The target was the sulfate transporter/antisigma-factor antagonist STAS from Bacillota.

Target sequence: MVNRVVPTIKLYDYLIVPIQIELDDTTVEAMQEQILNEIDEKRIKGLIIDVSMVEIIDSYISYTLTETAAMAKMMGCNTVICGIQPTVALTLAQNGG

Starting antibody Fv, numbered sequentially along each chain: VH: QVQLVQSGAELKKPGSSVKVSCKASGYNFLIHSMNWVKQAPGQGLEWIGRIIAFYDRIHYNQDFKDKATLTVDKSTNTAYMELSSLRSEDTAVYYCARLEEGVIADWGQGTLVTVSS VL: DIQMTQSPSTLSASVGDRVTITCKASENVKSHVSWYQQKPGKAPKLLIYGASNLLTGVPSRFSGSGSGTDFTLTISSLQPDDFATYYCGQNFNRVTTFGQGTKVEVK

Co-folded model of the target and the binder:
């Protein structure tokens, strides 16, 4: 079954994930699964999540992104979240991100 | 090939408890949530809850939060559901099912739990 | 909780008939709706996900449509293998709920 939530770009050992949609609780969980399966399957060593198009996130979405980074780390994959807007940065800082 | 193999049927007395197992294979157990679904005889499907093995993160149907306890054993890729204080209305087939990308997709064969005096 | 109201509860049909089953959500669930087929003594089987995406291996006579609150499952030409009970399910906001089911039986 293919329920792709976000585009992904493999560049060498990196996976680049531009967030181009508004996330909800269901889509962020589906995105987590998609990303982690790609890391596992394709031996990805670096994950780049680009949130430059994201203006607002809530605490559940923030928690799920943080959890994704922690799970990726267990799989030998370091995560960078880039393009963080000020409102998003505040929410991530409040939730330990 | 995803497989979910559940433990066998159980006959229980009222007031006791039961623990149903669901052994998973064919996918990364840590990534996908495991769901539990009740189907009483002649009735529809009722979602009990889901657990994500990585953090033991659990979402319960409010109606089951005092009835069901969801756990996992990461070393054996096995999910468990324990039902407490059994009553006759707990008689049902219980399914485990894997969530895949926002959809409950793969189902175990079901475990019949019968509660009789 | 989001309630899923399915209709009809029972549907009598003949081989070759066009069958339509509807499911109404009590609030907007976007396209986070799935359809399942269940035969007696068997686990449910996923047919359609994301309201309209046919799972690989499911016959093309099955289709789904809708978004928001109103969803339909259609069987364009009913076959003998299609007599079963059908459920819609939603997975919006971390909680899953199912419709009460539609039994499709021989006329």
């Amino acid at each position: 079954m293919v329920n792709r939530v976000v585009p992904t770009i493999k560049l060498y050992d990196y996976l680049i994930v531009p967030i181009q949609i508004e996330l909800d609780d269901t889509t962020v969980e589906a995105m987590q699964e998609q990303i982690l399966n790609e890391i596992d399957e394709k031996r990805i060593k670096g994950l780049i999540i680009d949130v430059s198009m994201v203006e607002i996130i809530d605490s559940y979405i923030s928690y799920t992104l943080t959890e994704t980074a922690a799970m990726a780390k267990m799989m030998g994959c370091n995560t960078v979240i880039c393009g963080i807007q000020p409102t998003v940065a505040l929410t991530l800082a409040q939730n330990g991100g | 090939q995803v497989q979910l193999v559940q433990s066998g049927a159980e006959l229980k007395k009222p007031g006791s408890s039961v623990k149903v197992s669901c052994k998973a294979s064919g996918y990364n157990f840590l990534i996908h949530s495991m769901n539990w679904v009740k189907q009483a005889p002649g009735q529809g499907l009722e979602w009990i809850g889901r657990i994500i093995a990585f953090y033991d993160r659990i979402h319960y149907n409010q109606d089951f939060k005092d009835k069901a306890t969801l756990t996992v054993d990461k070393s054996t890729n096995t999910a468990y559901m324990e039902l407490s204080s059994l009553r006759s209305e707990d008689t049902a087939v219980y399914y485990c099912a894997r969530l895949e990308e926002g959809v409950i997709a793969d189902w175990g064969q079901g475990t019949l739990v019968t509660v009789s005096s | 909780d989001i309630q899923m109201t399915q209709s009809p509860s029972t549907l009598s049909a003949s081989v070759g008939d066009r069958v339509t089953i509807t499911c109404k959500a009590s609030e907007n669930v976007k396209s986070h709706v799935s359809w399942y087929q269940q035969k007696p003594g068997k686990a449910p089987k996923l047919l359609i996900y994301g309201a309209s995406n046919l799972l690989t291996g499911v016959p093309s006579r099955f289709s789904g449509s809708g978004s928001g609150t109103d969803f339909t499952l259609t069987i364009s030409s009913l076959q003998p293998d299609d007599f079963a009970t059908y459920y819609c399910g939603q997975n919006f906001n971390r909680v899953t709920t199912f419709g009460q089911g539609t039994k499709v039986e021989v006329k």

All structures and binding effects described here were computed, and none was measured.

The VL N93G variant was one to drop, predicted to bind far worse than the starting design. The asparagine, in CDR-L3, had only grazed target D25 and T26, yet with glycine the binder could not be placed reliably. Such light contacts did not explain so large a loss. Glycine frees the backbone, so it may have loosened a loop whose neighbouring residues held the target.

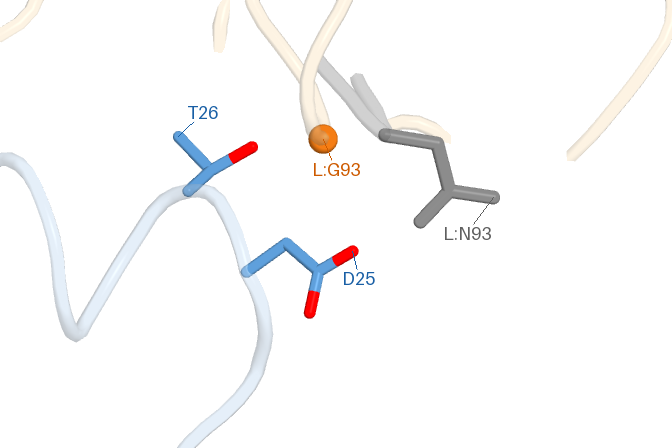
VL N93G beside target D25 and T26, with the old side chain in gray, the new residue in orange and the target's residues in blue. In every panel, a dashed line is a polar contact in that particular model; the description keeps to bonds found in a majority of the models.

Think of VH E100L as a neutral swap: predicted binding stayed about level, and the starting design remained the current lead. In CDR-H3, glutamate and leucine both rested against target M1. That contact apparently needed only the carbon portion of a side chain, with no requirement for a charge.

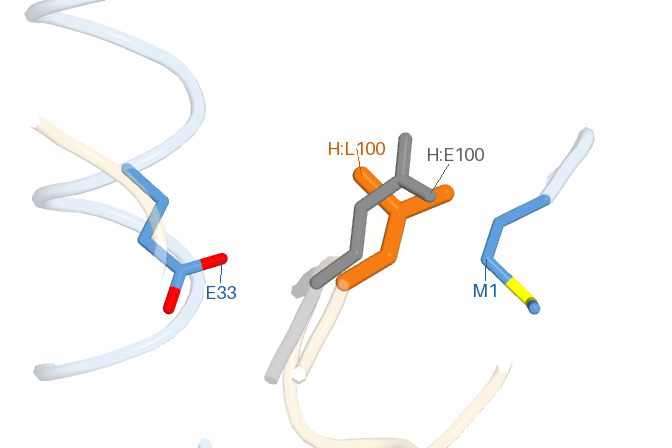
VH E100L with target M1 and E33.

When the binder carried VH H32K, its predicted affinity fell. This CDR-H1 histidine had lain against target E33 and hydrogen-bonded to target N37, whereas the lysine design gave no dependable structure of the complex. A positive charge near a glutamate might look attractive, but a long, flexible lysine probably could not reproduce the ring's fit and bonding geometry.

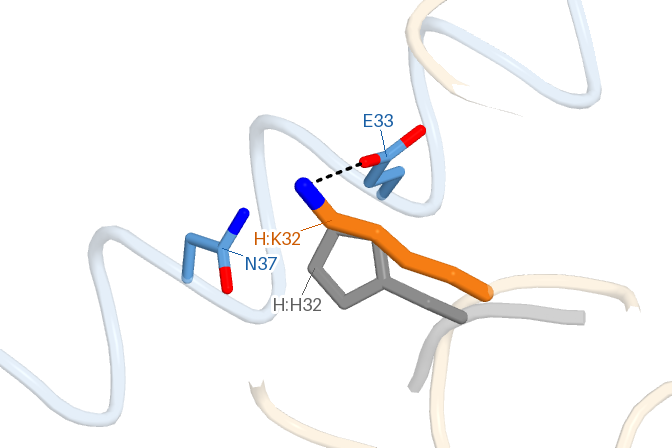
VH H32K with target E33 and N37.

The VL H32T variant was discarded, with far weaker predicted binding. The histidine in CDR-L1 had made a hydrogen bond to target D24 while leaning on target T26. With threonine, the binding arrangement became uncertain. Threonine can also form hydrogen bonds, but its short, branched side chain may have failed to reach the aspartate.

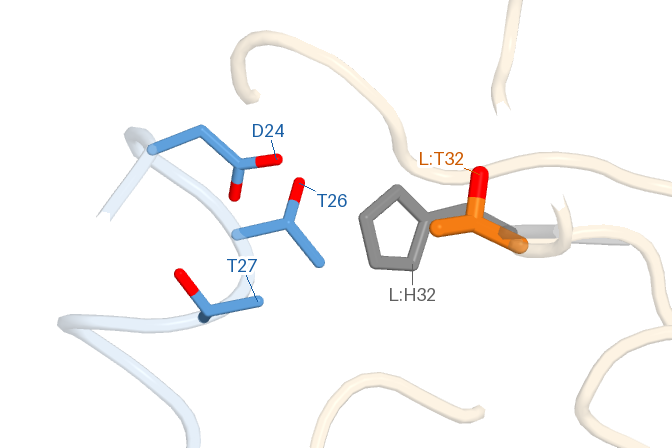
VL H32T laid onto the earlier design's pose, near target D24, T26 and T27.

VL Y49E amounted to a downgrade in modelled binding. The framework tyrosine had supported target M1 and N3, while glutamate touched target V2 instead. The disturbance spread: VH E100 lost target M1, and VH E101 lost both its packing and its hydrogen bond with target N3. The aromatic ring seemed to act as a shelf that positioned the target's N-terminus for CDR-H3.

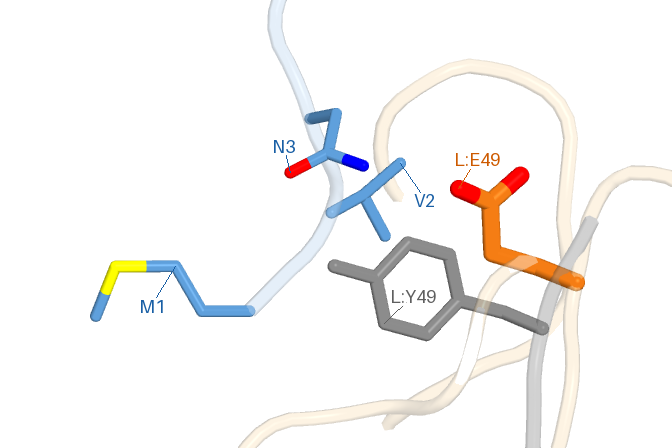
VL Y49E beside target M1, V2 and N3.

With VH E100Y in the binder, expected affinity fell steeply. The glutamate had contacted target M1, but no trustworthy placement emerged for the tyrosine design. Since leucine had been tolerated here, loss of charge was an unlikely cause. More plausibly, the large, rigid ring did not fit this part of CDR-H3.

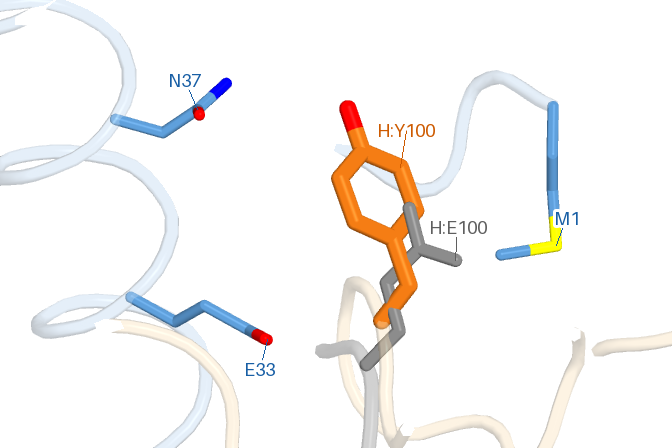
VH E100Y with target M1, E33 and N37.

The VH G102W variant was set aside as a weaker predicted binder. The CDR-H3 glycine had sat just within reach of target T26, A30 and E33, and the tryptophan design had no well-defined position on the target. A glycine near a surface need not mark a cavity waiting to be filled. This one may have let the loop turn where there was little room.

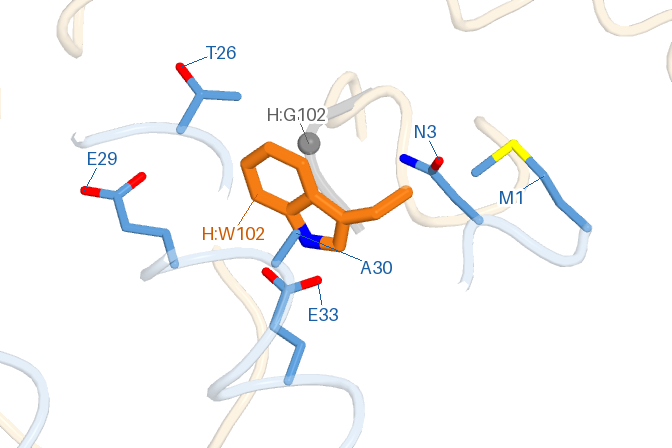
VH G102W laid onto the earlier design's pose, among target M1, N3, T26, E29, A30 and E33.

Think of VH E100D as an upgrade: it improved predicted binding and became the current lead. Aspartate kept the CDR-H3 contact with target M1 and also sat near target E33, normally an unfavorable pairing of negative charges. The contacts therefore did not account for the gain. Taken with the neutral leucine and the damaging tyrosine, the result suggested that a compact side chain suited this position.

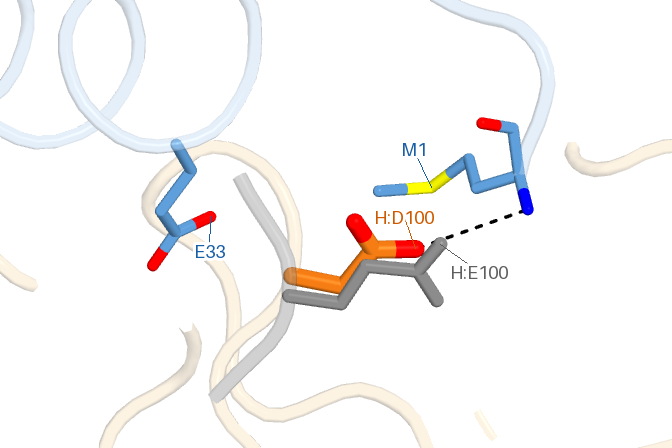
VH E100D with target M1 and E33.

When VH N28E was added to the new lead, computed affinity dropped sharply. The CDR-H1 asparagine had hydrogen-bonded to target D40, and its replacement left the complex poorly defined. An amide can donate a hydrogen bond to aspartate, whereas a charged glutamate cannot, so the swap probably turned an attraction into a repulsion.

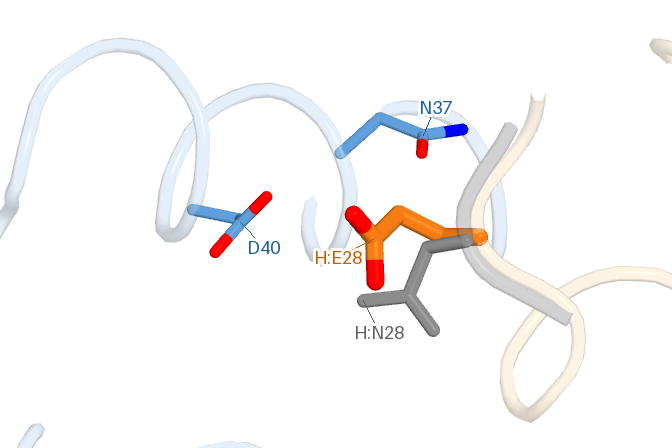
VH N28E near target N37 and D40.

The VL R94M variant was rejected, its predicted binding far below that of the current lead. The CDR-L3 arginine had nestled against target D25 and Y60 and formed a salt bridge with the aspartate. No reliable binding mode was found with methionine. It preserved much of the side chain's length but none of its charge, which pointed to the salt bridge as the important loss.

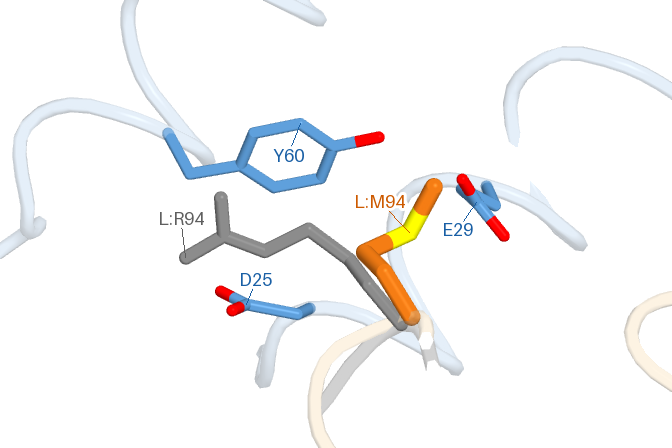
VL R94M with target D25, E29 and Y60.

VH I52K counted as a predicted upgrade and joined VH E100D in the current lead. The CDR-H2 isoleucine had made no consistent contact with the target. Lysine reached target Q32 with a hydrogen bond and target E67 with a salt bridge. Elsewhere, VH Y55 lost contact with target M71, and VH H59 lost a hydrogen bond to target Y60. Placing a positive charge against this acidic surface appeared to outweigh those losses.

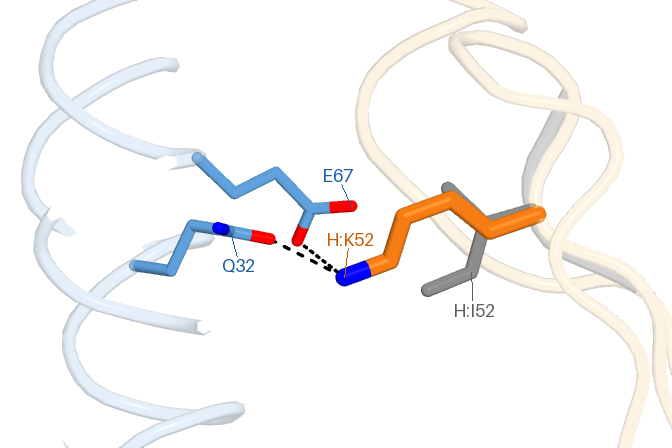
VH I52K with target Q32 and E67.

Once the binder carried VL H32D, its modelled affinity plunged. Aspartate still touched target T26, but the histidine's hydrogen bond and packing with target D24 gave way to a close approach of negative charges. VH E101 also lost contact with target N3. Repulsion likely contributed, although uncharged threonine had fared badly too, so this CDR-L1 site seemed to depend on histidine's reach and shape.

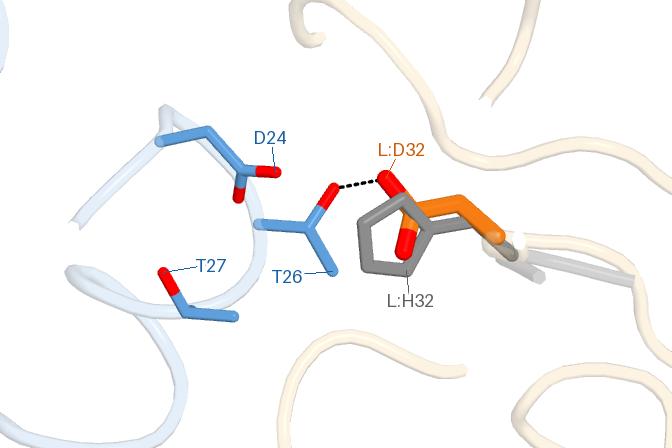
VL H32D near target D24, T26 and T27.

The VH E101D variant brought no clear gain or loss in predicted binding and was not kept. Both acids in CDR-H3 lay against target M1 and N3 and used their own backbone to hydrogen-bond to target E33. Aspartate added a bond to the backbone of target N3, and VL L46 picked up target M1. However, the shorter acid brought its charge close to target E33, perhaps cancelling those benefits.

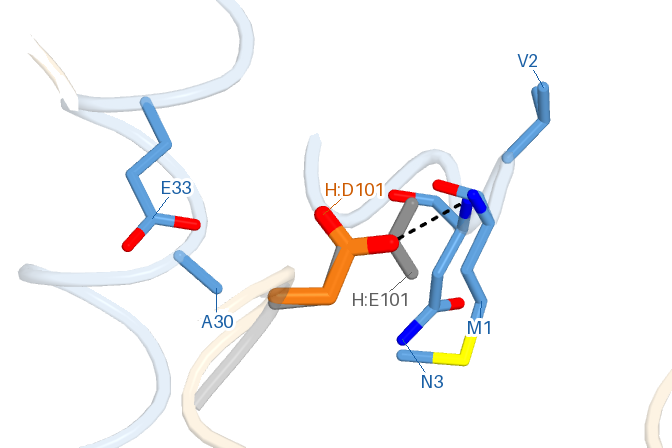
VH E101D among target M1, V2, N3, A30 and E33.

Think of VH Y55V as neutral for computed binding, a swap that left the current lead in place. Valine in CDR-H2 met target E67 as tyrosine had. VH K52 gained a contact with target M71, while VH R50 lost its salt bridge to target E29. These shifts may have balanced out, and the aromatic ring looked dispensable.

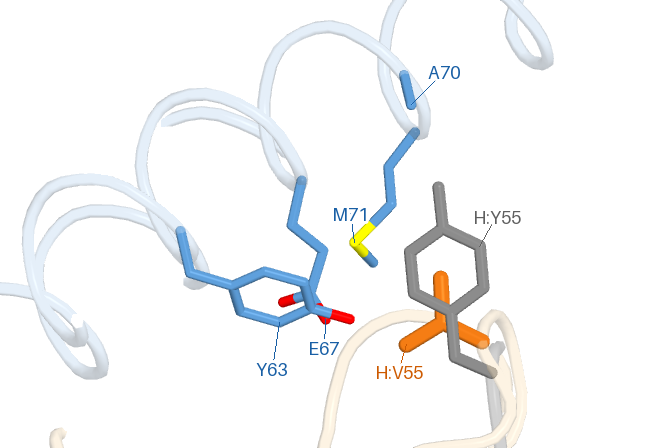
VH Y55V with target Y63, E67, A70 and M71.

With VL N91T in the binder, expected affinity held about steady, and the swap was left behind. This CDR-L3 position hydrogen-bonded to target T26 through its backbone, which threonine did as well, probably explaining the tolerance. Farther away, VH H59 regained its hydrogen bond to target Y60, and the salt bridge between VH R50 and target E29 disappeared.

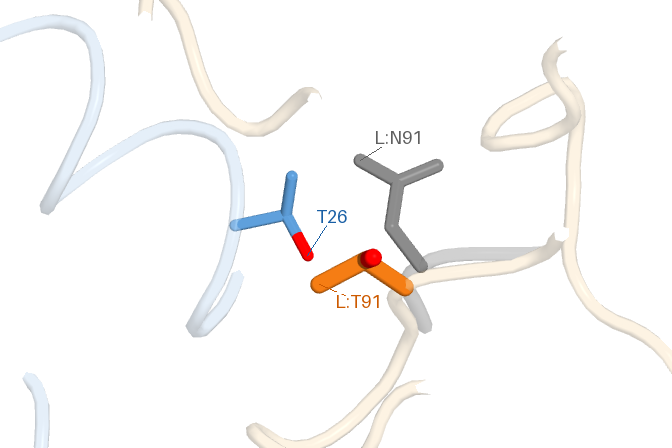
VL N91T beside target T26.

The VH E101S variant was a keeper, predicted to bind better, and it became the current lead. Serine retained the backbone hydrogen bond to target E33, bonded to the backbone of target N3, and sat against target V2 and N3 where glutamate had met M1 and N3. Its neighbours adjusted too. VH D100 and VL Y49 gained hydrogen bonds to the backbone of target V2, and VH D100 also pressed against that valine, while VL Y49 and L55 released target M1. Since aspartate had brought no gain, the likely advantage was a short polar side chain with no negative charge near target E33.

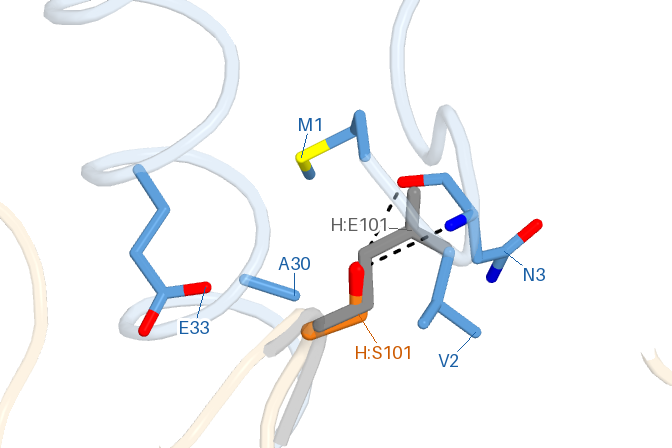
VH E101S among target M1, V2, N3, A30 and E33.

VH Y55S proved a neutral swap for predicted binding and was not carried forward. Serine replaced the tyrosine's packing against target E67 with a hydrogen bond, and neighbouring VH F54 came into contact with the same glutamate. As with valine, this CDR-H2 position seemed able to accept quite different chemistry at little cost.

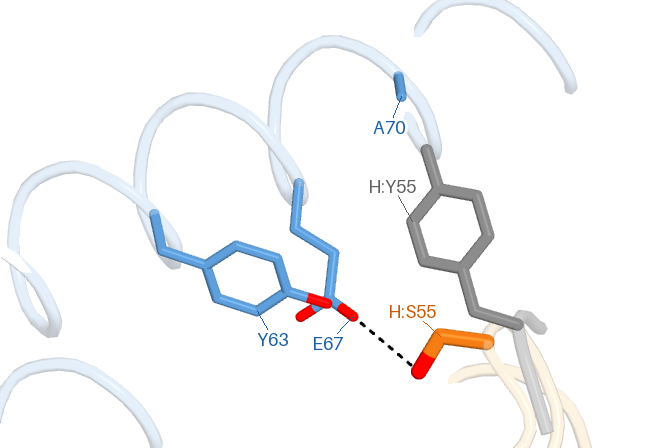
VH Y55S with target Y63, E67 and A70.

When the binder carried VL F92H, its modelled affinity was essentially unchanged, and the current lead stood. Phenylalanine and histidine each hydrogen-bonded to target T26 through the CDR-L3 backbone. Exchanging one ring for another presumably mattered little because the main chain supplied the contact.

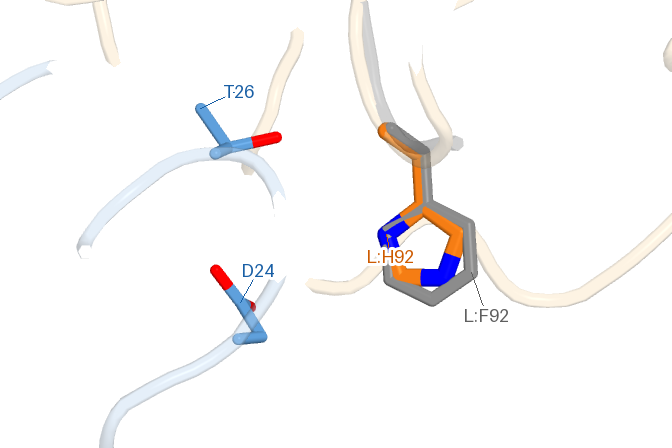
VL F92H near target D24 and T26.

The best design overall carried VH I52K/E100D/E101S with an unchanged VL. It was predicted to bind far better than the starting design, and its interface was modelled with confidence.

Final sequence: VH: QVQLVQSGAELKKPGSSVKVSCKASGYNFLIHSMNWVKQAPGQGLEWIGRIKAFYDRIHYNQDFKDKATLTVDKSTNTAYMELSSLRSEDTAVYYCARLDSGVIADWGQGTLVTVSS VL: DIQMTQSPSTLSASVGDRVTITCKASENVKSHVSWYQQKPGKAPKLLIYGASNLLTGVPSRFSGSGSGTDFTLTISSLQPDDFATYYCGQNFNRVTTFGQGTKVEVK

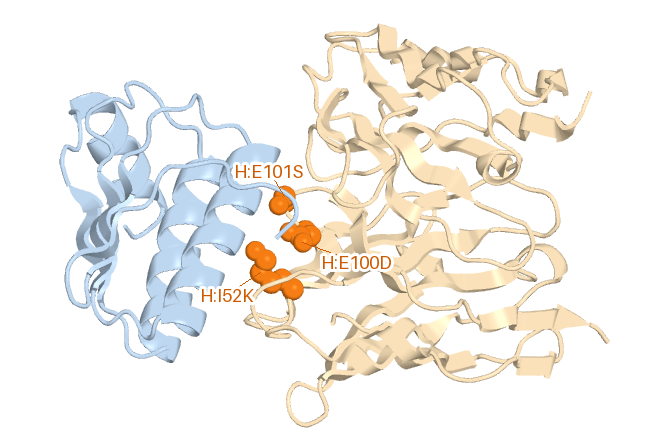
The whole final complex, with the target in pale blue, the binder in pale orange and the side chains that differ from the start as orange spheres.

Overall, the predictions favored a binder that met this target's acidic residues with positive charges and hydrogen-bond donors. VH K52 and R57 paired with target E67, VL R94 with target D25, and VL K30 with target D24. An amide at VH 28 suited target D40, while histidines at VH 32 and VL 32 served target N37 and D24, respectively. Shape seemed to count alongside charge, since lysine could not stand in for VH H32. Nonpolar contact came from VH I31 against target L36 and VH F54 against target M71 and M74, though neither binder position was varied.

At the target's N-terminus, the predictions preferred small CDR-H3 residues, namely aspartate at VH 100, uncharged serine at VH 101 and glycine at VH 102, supported by the ring of VL Y49. VH 55, VL 91 and VL 92 tolerated the swaps tried without benefiting from them. The changes to avoid, by these predictions, were bulky aromatics at VH 100 or 102, new acids at VH 28, VL 32 or VL 49, glycine at VL 93, and the loss of VL R94 or of the histidine at position 32 of either chain.